# Antibody variants against an archaeal polymerase nucleotidyl transferase domain-containing protein

The target was a polymerase nucleotidyl transferase domain-containing protein from Archaea, or possibly one domain of it: MHTLRRVDIGKREEILEEVEEFSGDLGERFNCEVYLYGSFVRGDIHEGSDIDLIIVGNFKERFFDRIGKILDLTDLPIEPLVYTRNEFDAMKRDNLFIKSVLKGARRLV

The starting antibody Fv, numbered sequentially along each chain: VH: QVQLVQSGAEVKKPGASVKVSCKASGYTFTMNTINWVRQAPGQGLEWMGEIIIIDGIVYYDEKFQGRVTMTRDTSISTAYMELSRLRSDDTAVYYCARMFNPLYDGEVYWGQGTTVTVSS VL: DIQMTQSPSFLSASVGDRVTITCRASQSISDNLAWYQQKPEKAPKRLIYKASTLDSGVPSRFSGSGSGTEFTLTISSLQPEDFATYYCQQYNSDPLTFGQGTKLEIK

Modelled complex:
Amino acid sequence: MHTLRRVDIGKREEILEEVEEFSGDLGERFNCEVYLYGSFVRGDIHEGSDIDLIIVGNFKERFFDRIGKILDLTDLPIEPLVYTRNEFDAMKRDNLFIKSVLKGARRLV
Amino acid sequence: QVQLVQSGAEVKKPGASVKVSCKASGYTFTMNTINWVRQAPGQGLEWMGEIIIIDGIVYYDEKFQGRVTMTRDTSISTAYMELSRLRSDDTAVYYCARMFNPLYDGEVYWGQGTTVTVSS
Amino acid sequence: DIQMTQSPSFLSASVGDRVTITCRASQSISDNLAWYQQKPEKAPKRLIYKASTLDSGVPSRFSGSGSGTEFTLTISSLQPEDFATYYCQQYNSDPLTFGQGTKLEIK
């Protein structure tokens, strides 16, 4: 069971600092890249906003098992998508969702 | 209320294709996956593959690789499974299912099934 | 691929009996195992996930145990509505695989 905090709009900078720290921890733990996208990058967040992350590394689990693994490490209201490097490299060429997301994404790790 | 409603029964000849639809309601379609499972008459359950709705990534069982295509249309909350070059042993009931999702409550929902009969 | 082998394939029992169905995985799946019940001409219904966690609304006479490669489903006091085919299913790795099923008949 994953219990997540709600975003407090008045504390956006604090939440972003927590996200950056968490992303750094992920990079150390999994030797992964981490990208922030969505409303937190654009600055148009509200209560109930999720923190949209893309995490790219050497993961061997099923797609949702990778996500569950990441969710177990934090109570931040993240919505992680977790890819292998091979998956991500292919998607950057061919996947419309990923191509669109990466135009505005901020690389954290 | 979560509901998965599938298209109706199909009768096909060998060599043809079939496309089964699965319309979802009662939950956030894009934040989930759809799995496809079939069951031949008198036989067990056989997983065919899974589509990740948000990005369209698919994972197929090797047995169906090259013959199966799973797609979705997020504008109408509908997933599709197309099986080509049909053979008589593709006669089965085809189910769509929303299986385990760690972002949500972990509940599983199944469509009502679509009977596909392949005969000459 | 991870093969799931159920035992027995067929079981006949009386109302009130204690019934056990076993499932063996060809390699470790930790506790990533579900049990499904399927009645004729109906979609499967999940009873148990994570080897031992009962789904909401499932009667307490159903229980599951095991980890690694050996798993059991137990019905402590068989009821007439338990006539069905039971499947174990691993969700540890793709492809997801089911056991061949255990058909339970009530005498």

Every structure and binding outcome described here was predicted by computation, and none was measured.

## Heavy Ile57→Leu/Phe100→Gly

The first mutant combined heavy Ile57→Leu/Phe100→Gly, in CDR-H2 and CDR-H3 respectively, and was inferior to the start by the score. Neither antibody could be placed reliably on the target, so no contact explained the difference. The start remained the working design.

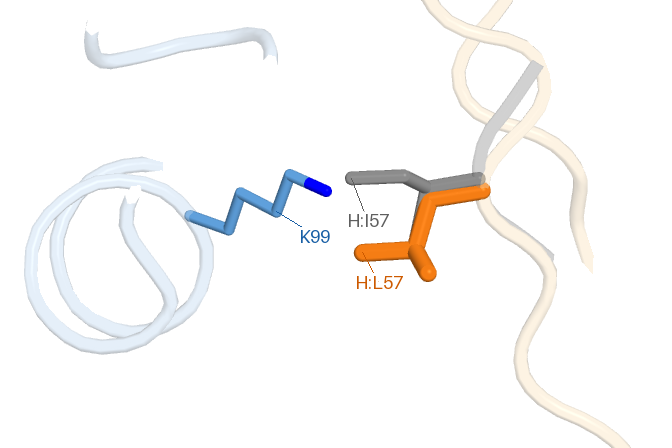
Heavy Ile57→Leu near target Lys99, with the old binder laid onto the new pose, the old side chain in gray, the new in orange and the target residue in blue. Only one of the repeated predictions is pictured each time, with dashes for its possible hydrogen bonds; some don't hold up in repeat predictions, and the text doesn't count them.

## Heavy Ile54→Asp

Heavy Ile54→Asp was expected to reduce affinity and was dropped. It replaced a hydrophobic CDR-H2 side chain with a charged one, but the binding mode was uncertain before and after, leaving the cause open.

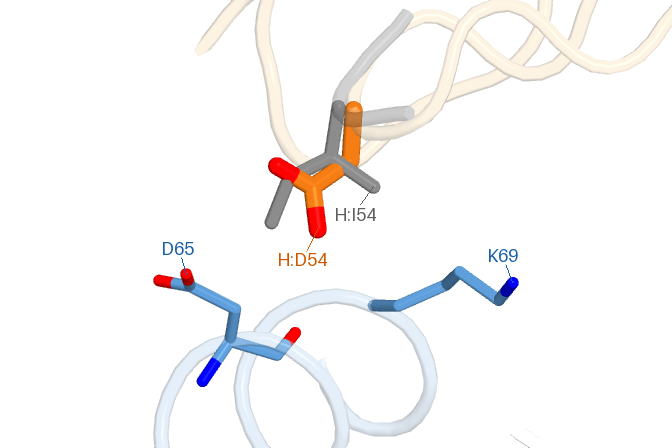
Heavy Ile54→Asp with target Asp65 and Lys69, the old binder overlaid on the new pose.

## Heavy Ile57→Leu

On its own, heavy Ile57→Leu was expected to hurt. The edit moved a side-chain branch without changing size or charge, and there was still no dependable complex to interpret. The working design stayed as it was.

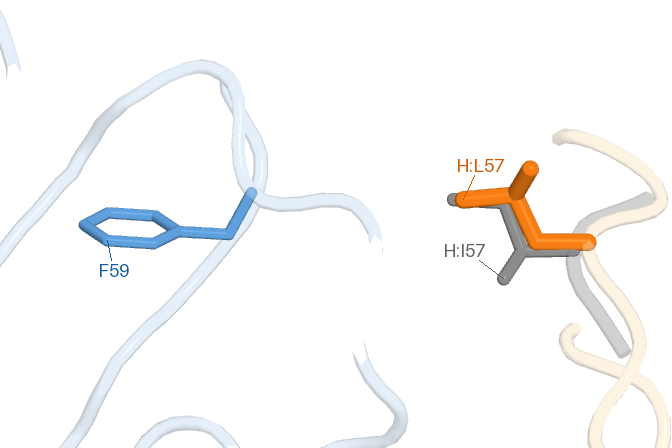
Heavy Ile57→Leu with target Phe59, the old binder overlaid on the new pose.

## Heavy Met31→Lys/light Asn92→Lys

The pair heavy Met31→Lys/light Asn92→Lys was expected to enhance affinity, and this mutant became the working design. A credible binding mode now emerged. Heavy Lys31, in CDR-H1, formed a salt bridge with target Glu79, while light Lys92, in CDR-L3, only grazed target Arg62 and Asp65. The charge pair may have helped orient the antibody, but neither edit was tested alone.

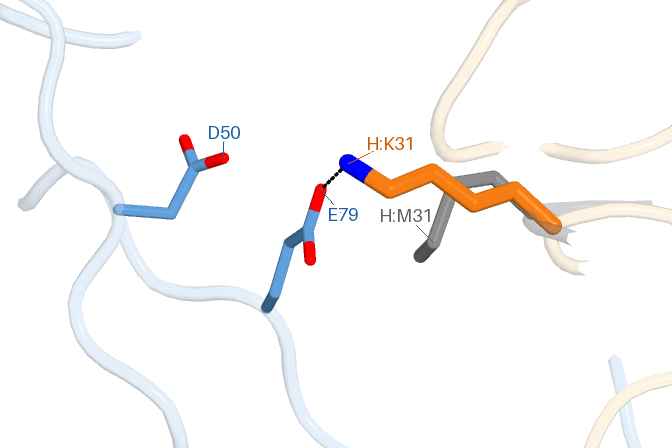
Heavy Met31→Lys with target Asp50 and Glu79.

## Heavy Asn32→Tyr

Heavy Asn32→Tyr, in CDR-H1, was superior by the score and was kept. The asparagine had brushed target Phe64, whereas the tyrosine made no lasting contact with the target. Elsewhere, heavy Tyr104 gained a hydrogen bond to target Glu79. The benefit was therefore plausibly indirect, with the larger ring adjusting neighboring loops.

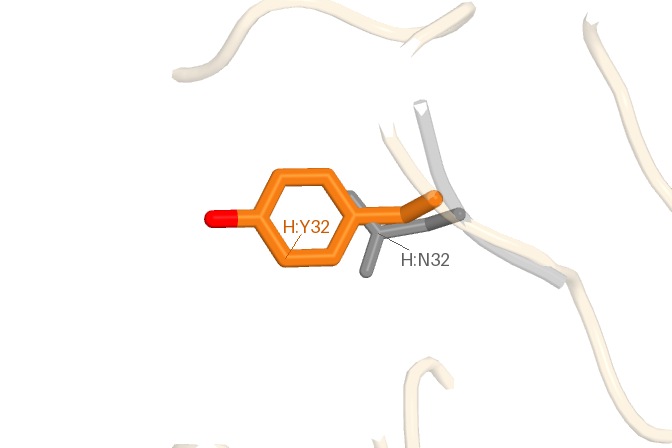
Heavy Asn32→Tyr, with no target residue near enough to be drawn.

## Heavy Tyr104→Phe

With heavy Tyr104→Phe, predicted affinity was essentially unchanged. Removing this CDR-H3 hydroxyl eliminated the hydrogen bond to target Glu79, and the phenylalanine found no stable partner. That bond apparently contributed little, as is common when water can satisfy the same groups. The working design retained tyrosine.

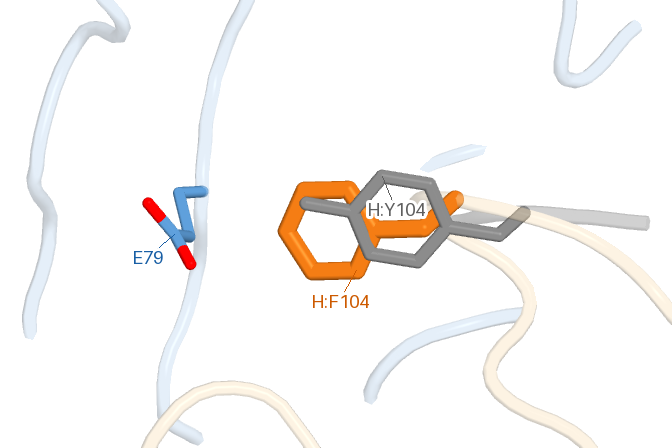
Heavy Tyr104→Phe beside target Glu79.

## Heavy Phe100→Gly

Heavy Phe100→Gly was expected to help and was carried forward. Both residues made only glancing contact with target Phe64, and heavy Pro102 lost its packing against target Ile67, so the contacts did not explain the gain. Glycine may have let CDR-H3 settle more comfortably. The unfavorable first mutant had also carried this edit, but with a second change and in a different background.

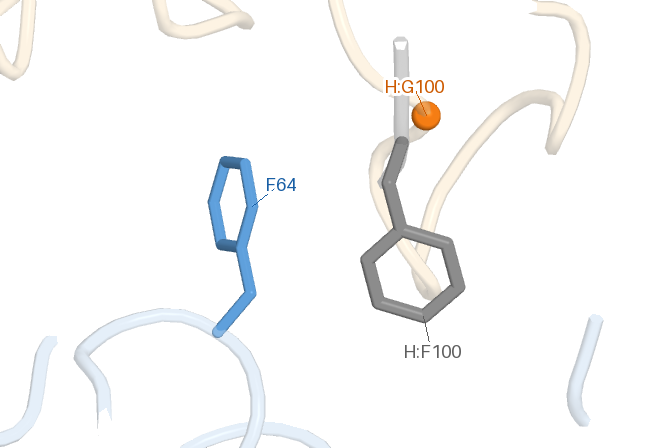
Heavy Phe100→Gly near target Phe64.

## Heavy Ile57→Leu, revisited

Made in the current working design, heavy Ile57→Leu was expected to enhance affinity and was adopted. Isoleucine had rested against target Tyr83 and Met91, while leucine lay against target Tyr83 and Glu87. The same edit had been unfavorable in the starting antibody, which suggested that leucine's shape paid off only once other edits had established this interface.

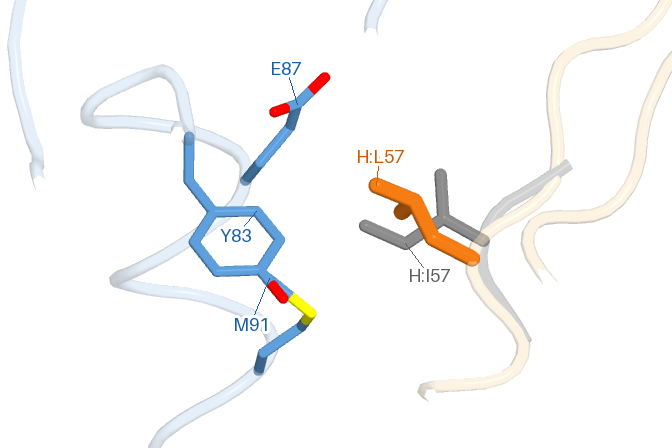
Heavy Ile57→Leu among target Tyr83, Glu87 and Met91.

## Heavy Ile54→Met

The heavy Ile54→Met mutant was inferior by the score and was set aside. Both side chains packed against target Phe97, so no lost partner accounted for the result. Since aspartate had also fared poorly here, one reading was that the site preferred a branched hydrophobic residue to either a flexible or a charged one.

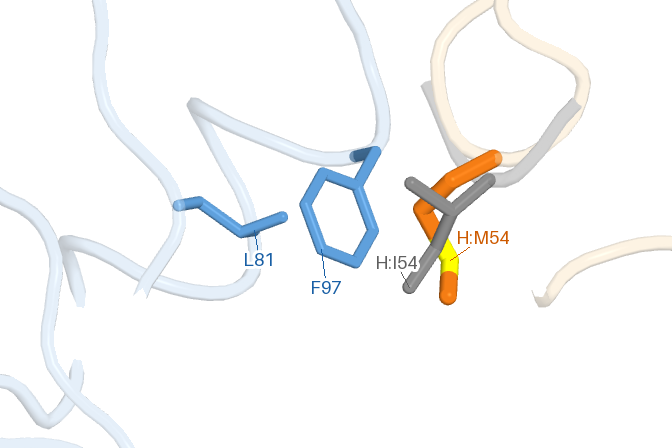
Heavy Ile54→Met with target Leu81 and Phe97.

## Heavy Pro102→Lys

Heavy Pro102→Lys was expected to make little difference and was not retained. In CDR-H3, proline had leaned on target Phe64, whereas lysine packed against target Asp65 and formed a salt bridge with it. Heavy Leu57 gained contact with target Phe63 and Met91, and light Tyr91 gained a backbone hydrogen bond to target Arg62. However, target Glu79 lost both its packing with heavy Leu103 and its hydrogen bond with heavy Tyr104. The gains and losses may have canceled.

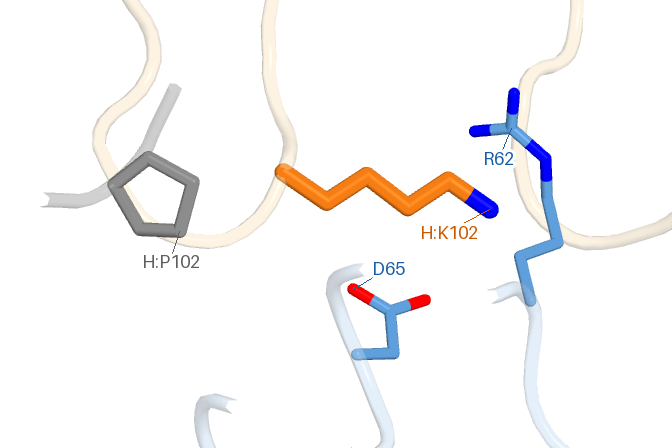
Heavy Pro102→Lys with target Arg62 and Asp65, the old binder superimposed on the new pose.

## Light Tyr91→Phe

Light Tyr91→Phe, in CDR-L3, was about level with the working design by the score. Either ring only skimmed target Arg62 and Asp65, so the hydroxyl seemed dispensable. Heavy Pro102 picked up contact with target Leu71 without evident benefit, and the tyrosine stayed.

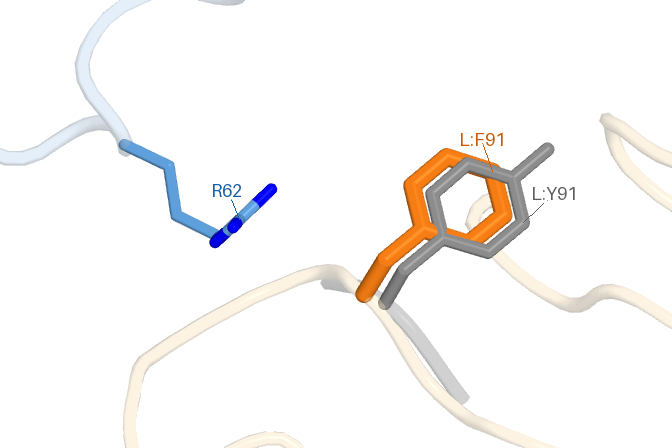
Light Tyr91→Phe near target Arg62.

## Heavy Asp55→Phe

Heavy Asp55→Phe was expected to reduce affinity sharply and was rejected. This CDR-H2 aspartate had hydrogen-bonded to target Tyr83, made a backbone hydrogen bond with target Asn95 and nestled against target Phe97. With phenylalanine, the antibody could no longer be positioned with confidence. The ring was probably too bulky for the site.

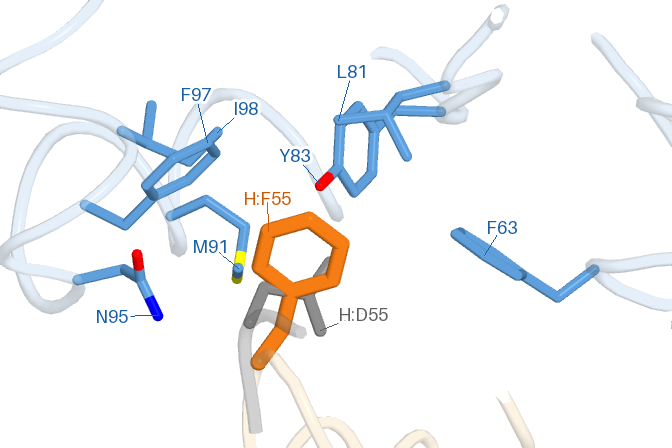
Heavy Asp55→Phe with target residues including Tyr83, Met91, Asn95 and Phe97.

## Heavy Asp55→Pro

Heavy Asp55→Pro was expected neither to help nor to hurt. Proline gave up the hydrogen bond to target Tyr83, but preserved the backbone bond to target Asn95 and fitted against target Tyr83, Met91 and Phe97. Compact nonpolar packing apparently could substitute for the polar interaction. The working design kept aspartate.

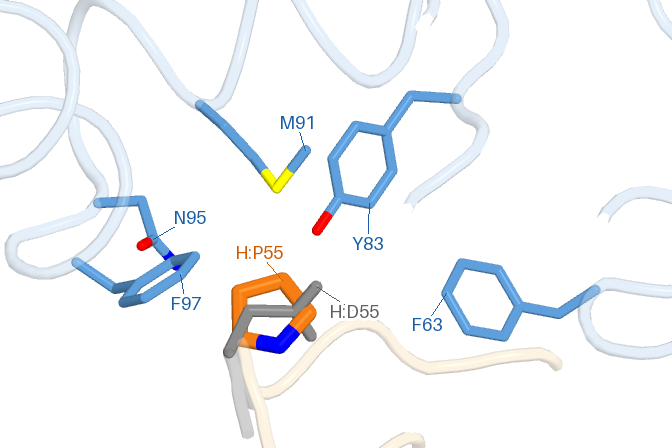
Heavy Asp55→Pro amid target Phe63, Tyr83, Met91, Asn95 and Phe97.

## Heavy Asp55→Glu

The edit heavy Asp55→Glu was expected to hurt and was discarded. Glutamate maintained the hydrogen bonds to target Tyr83 and Asn95 and the contact with target Phe97, and added packing against target Tyr83 and Met91. Its extra methylene may have brought strain or a cost in ordering the side chain. Together with phenylalanine and proline, it suggested that size mattered more than charge here.

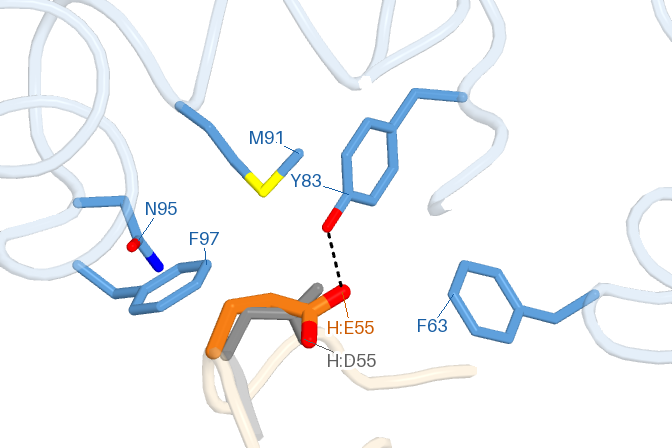
Heavy Asp55→Glu amid target Phe63, Tyr83, Met91, Asn95 and Phe97.

## Heavy Asn101→Glu/Pro102→Glu

The CDR-H3 mutant heavy Asn101→Glu/Pro102→Glu was superior by the score and became the working design. Heavy Glu101 lay against target Phe64 as asparagine had, while heavy Glu102 gave up proline's contact with that ring and found no steady replacement. Heavy Leu57 gained packing with target Phe63 and Met91, and heavy Leu103 and Tyr104 released target Glu79.

The same shifts elsewhere had accompanied the neutral lysine edit at heavy position 102, so they were unlikely to be the whole explanation. Added negative charge may have suited nearby target Arg62, although the two edits could not be credited separately.

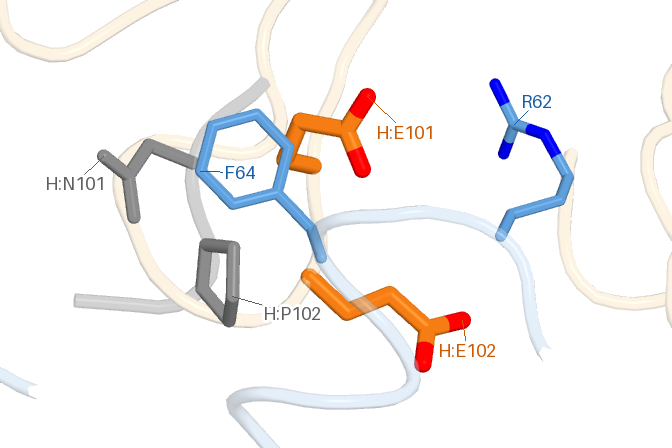
Heavy Asn101→Glu/Pro102→Glu with target Arg62 and Phe64, the old binder superimposed on the new pose.

## Heavy Thr33→Ser

Heavy Thr33→Ser, in CDR-H1, was expected to enhance affinity and was kept. Both residues sat against target Phe64, so the contacts offered no clear reason. Removing a methyl group may have eased the fit around the aromatic ring.

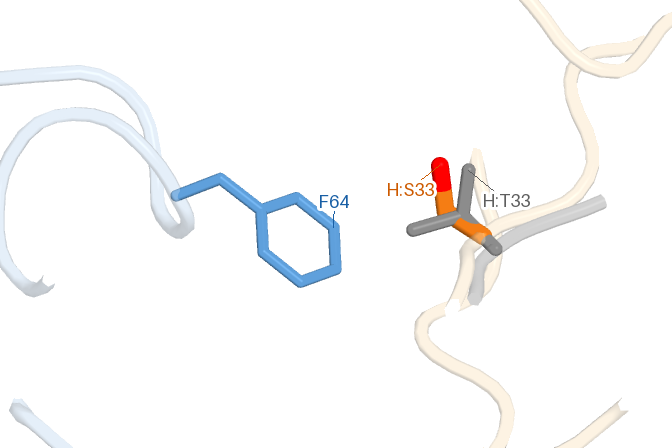
Heavy Thr33→Ser beside target Phe64.

## Light Asp94→Gln

Light Asp94→Gln left predicted affinity about the same and was not adopted. The CDR-L3 aspartate had formed a salt bridge with target Arg62, whereas glutamine made no persistent contact. Heavy Glu50 also lost its bridge to that arginine, and heavy Tyr59 lost its packing against target Phe63. The contacts did not reveal why these losses cost so little.

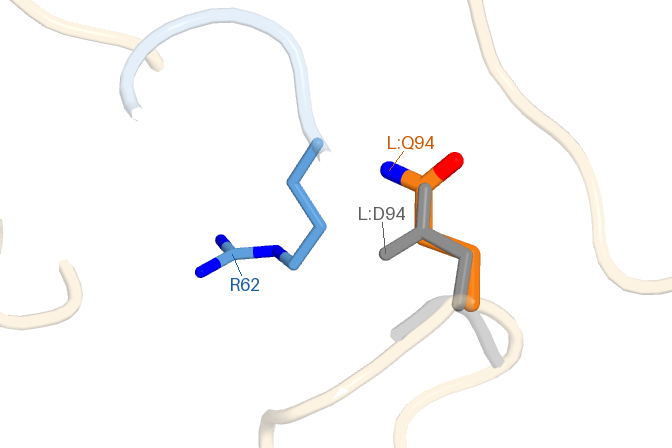
Light Asp94→Gln near target Arg62.

## The final design

The best design overall carried heavy Met31→Lys/Asn32→Tyr/Thr33→Ser/Ile57→Leu/Phe100→Gly/Asn101→Glu/Pro102→Glu and light Asn92→Lys. It was far superior to the start by the score, and its interface was predicted with confidence.

Its sequence was: VH: QVQLVQSGAEVKKPGASVKVSCKASGYTFTKYSINWVRQAPGQGLEWMGEIIIIDGLVYYDEKFQGRVTMTRDTSISTAYMELSRLRSDDTAVYYCARMGEELYDGEVYWGQGTTVTVSS VL: DIQMTQSPSFLSASVGDRVTITCRASQSISDNLAWYQQKPEKAPKRLIYKASTLDSGVPSRFSGSGSGTEFTLTISSLQPEDFATYYCQQYKSDPLTFGQGTKLEIK

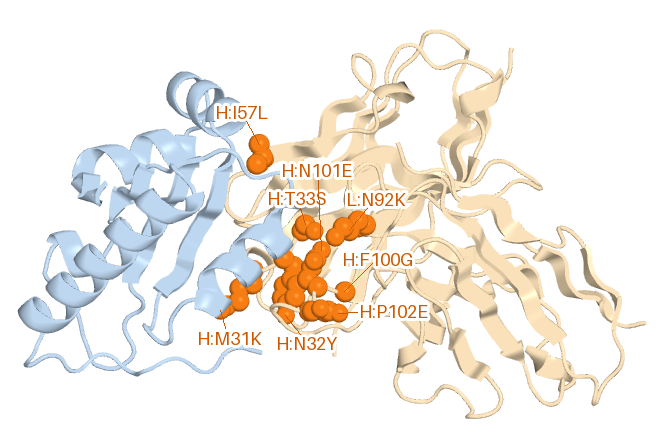
The whole final complex, with the target in pale blue, the binder in pale orange and side chains that differ from the start as orange spheres.

## What the predictions favored against this target

The predictions favored a closely fitted, largely hydrophobic CDR-H2. Heavy Ile52 covered target Phe63 and Phe64, heavy Ile54 met target Phe97, and heavy Leu57 lay across target Phe63, Tyr83, Glu87 and Met91. Heavy Tyr59 added aromatic packing and a hydrogen bond to target Glu87. Heavy position 55 called for a compact residue, aspartate or proline, with a backbone hydrogen bond to target Asn95.

Target Phe64, on a helix, was surrounded by heavy Ser33, Glu101, Leu103 and Tyr104, with small residues preferred at heavy positions 33 and 100 and tyrosine at heavy 32. Target Arg62, in the adjoining loop, rested against light Leu96 and drew salt bridges from heavy Glu50, heavy Glu101 and light Asp94. That last bridge appeared dispensable, and heavy Glu101 sat close to the like charge of target Asp65, a possible limit on adding acid. The earlier bonds to target Glu79 were absent from the final interface.

The predictions argued against bulky or longer side chains at heavy position 55, and against aspartate or methionine at heavy position 54. Overall, they seemed to reward side chains sized to fit the target's aromatic surface more consistently than extra hydrogen bonds or salt bridges.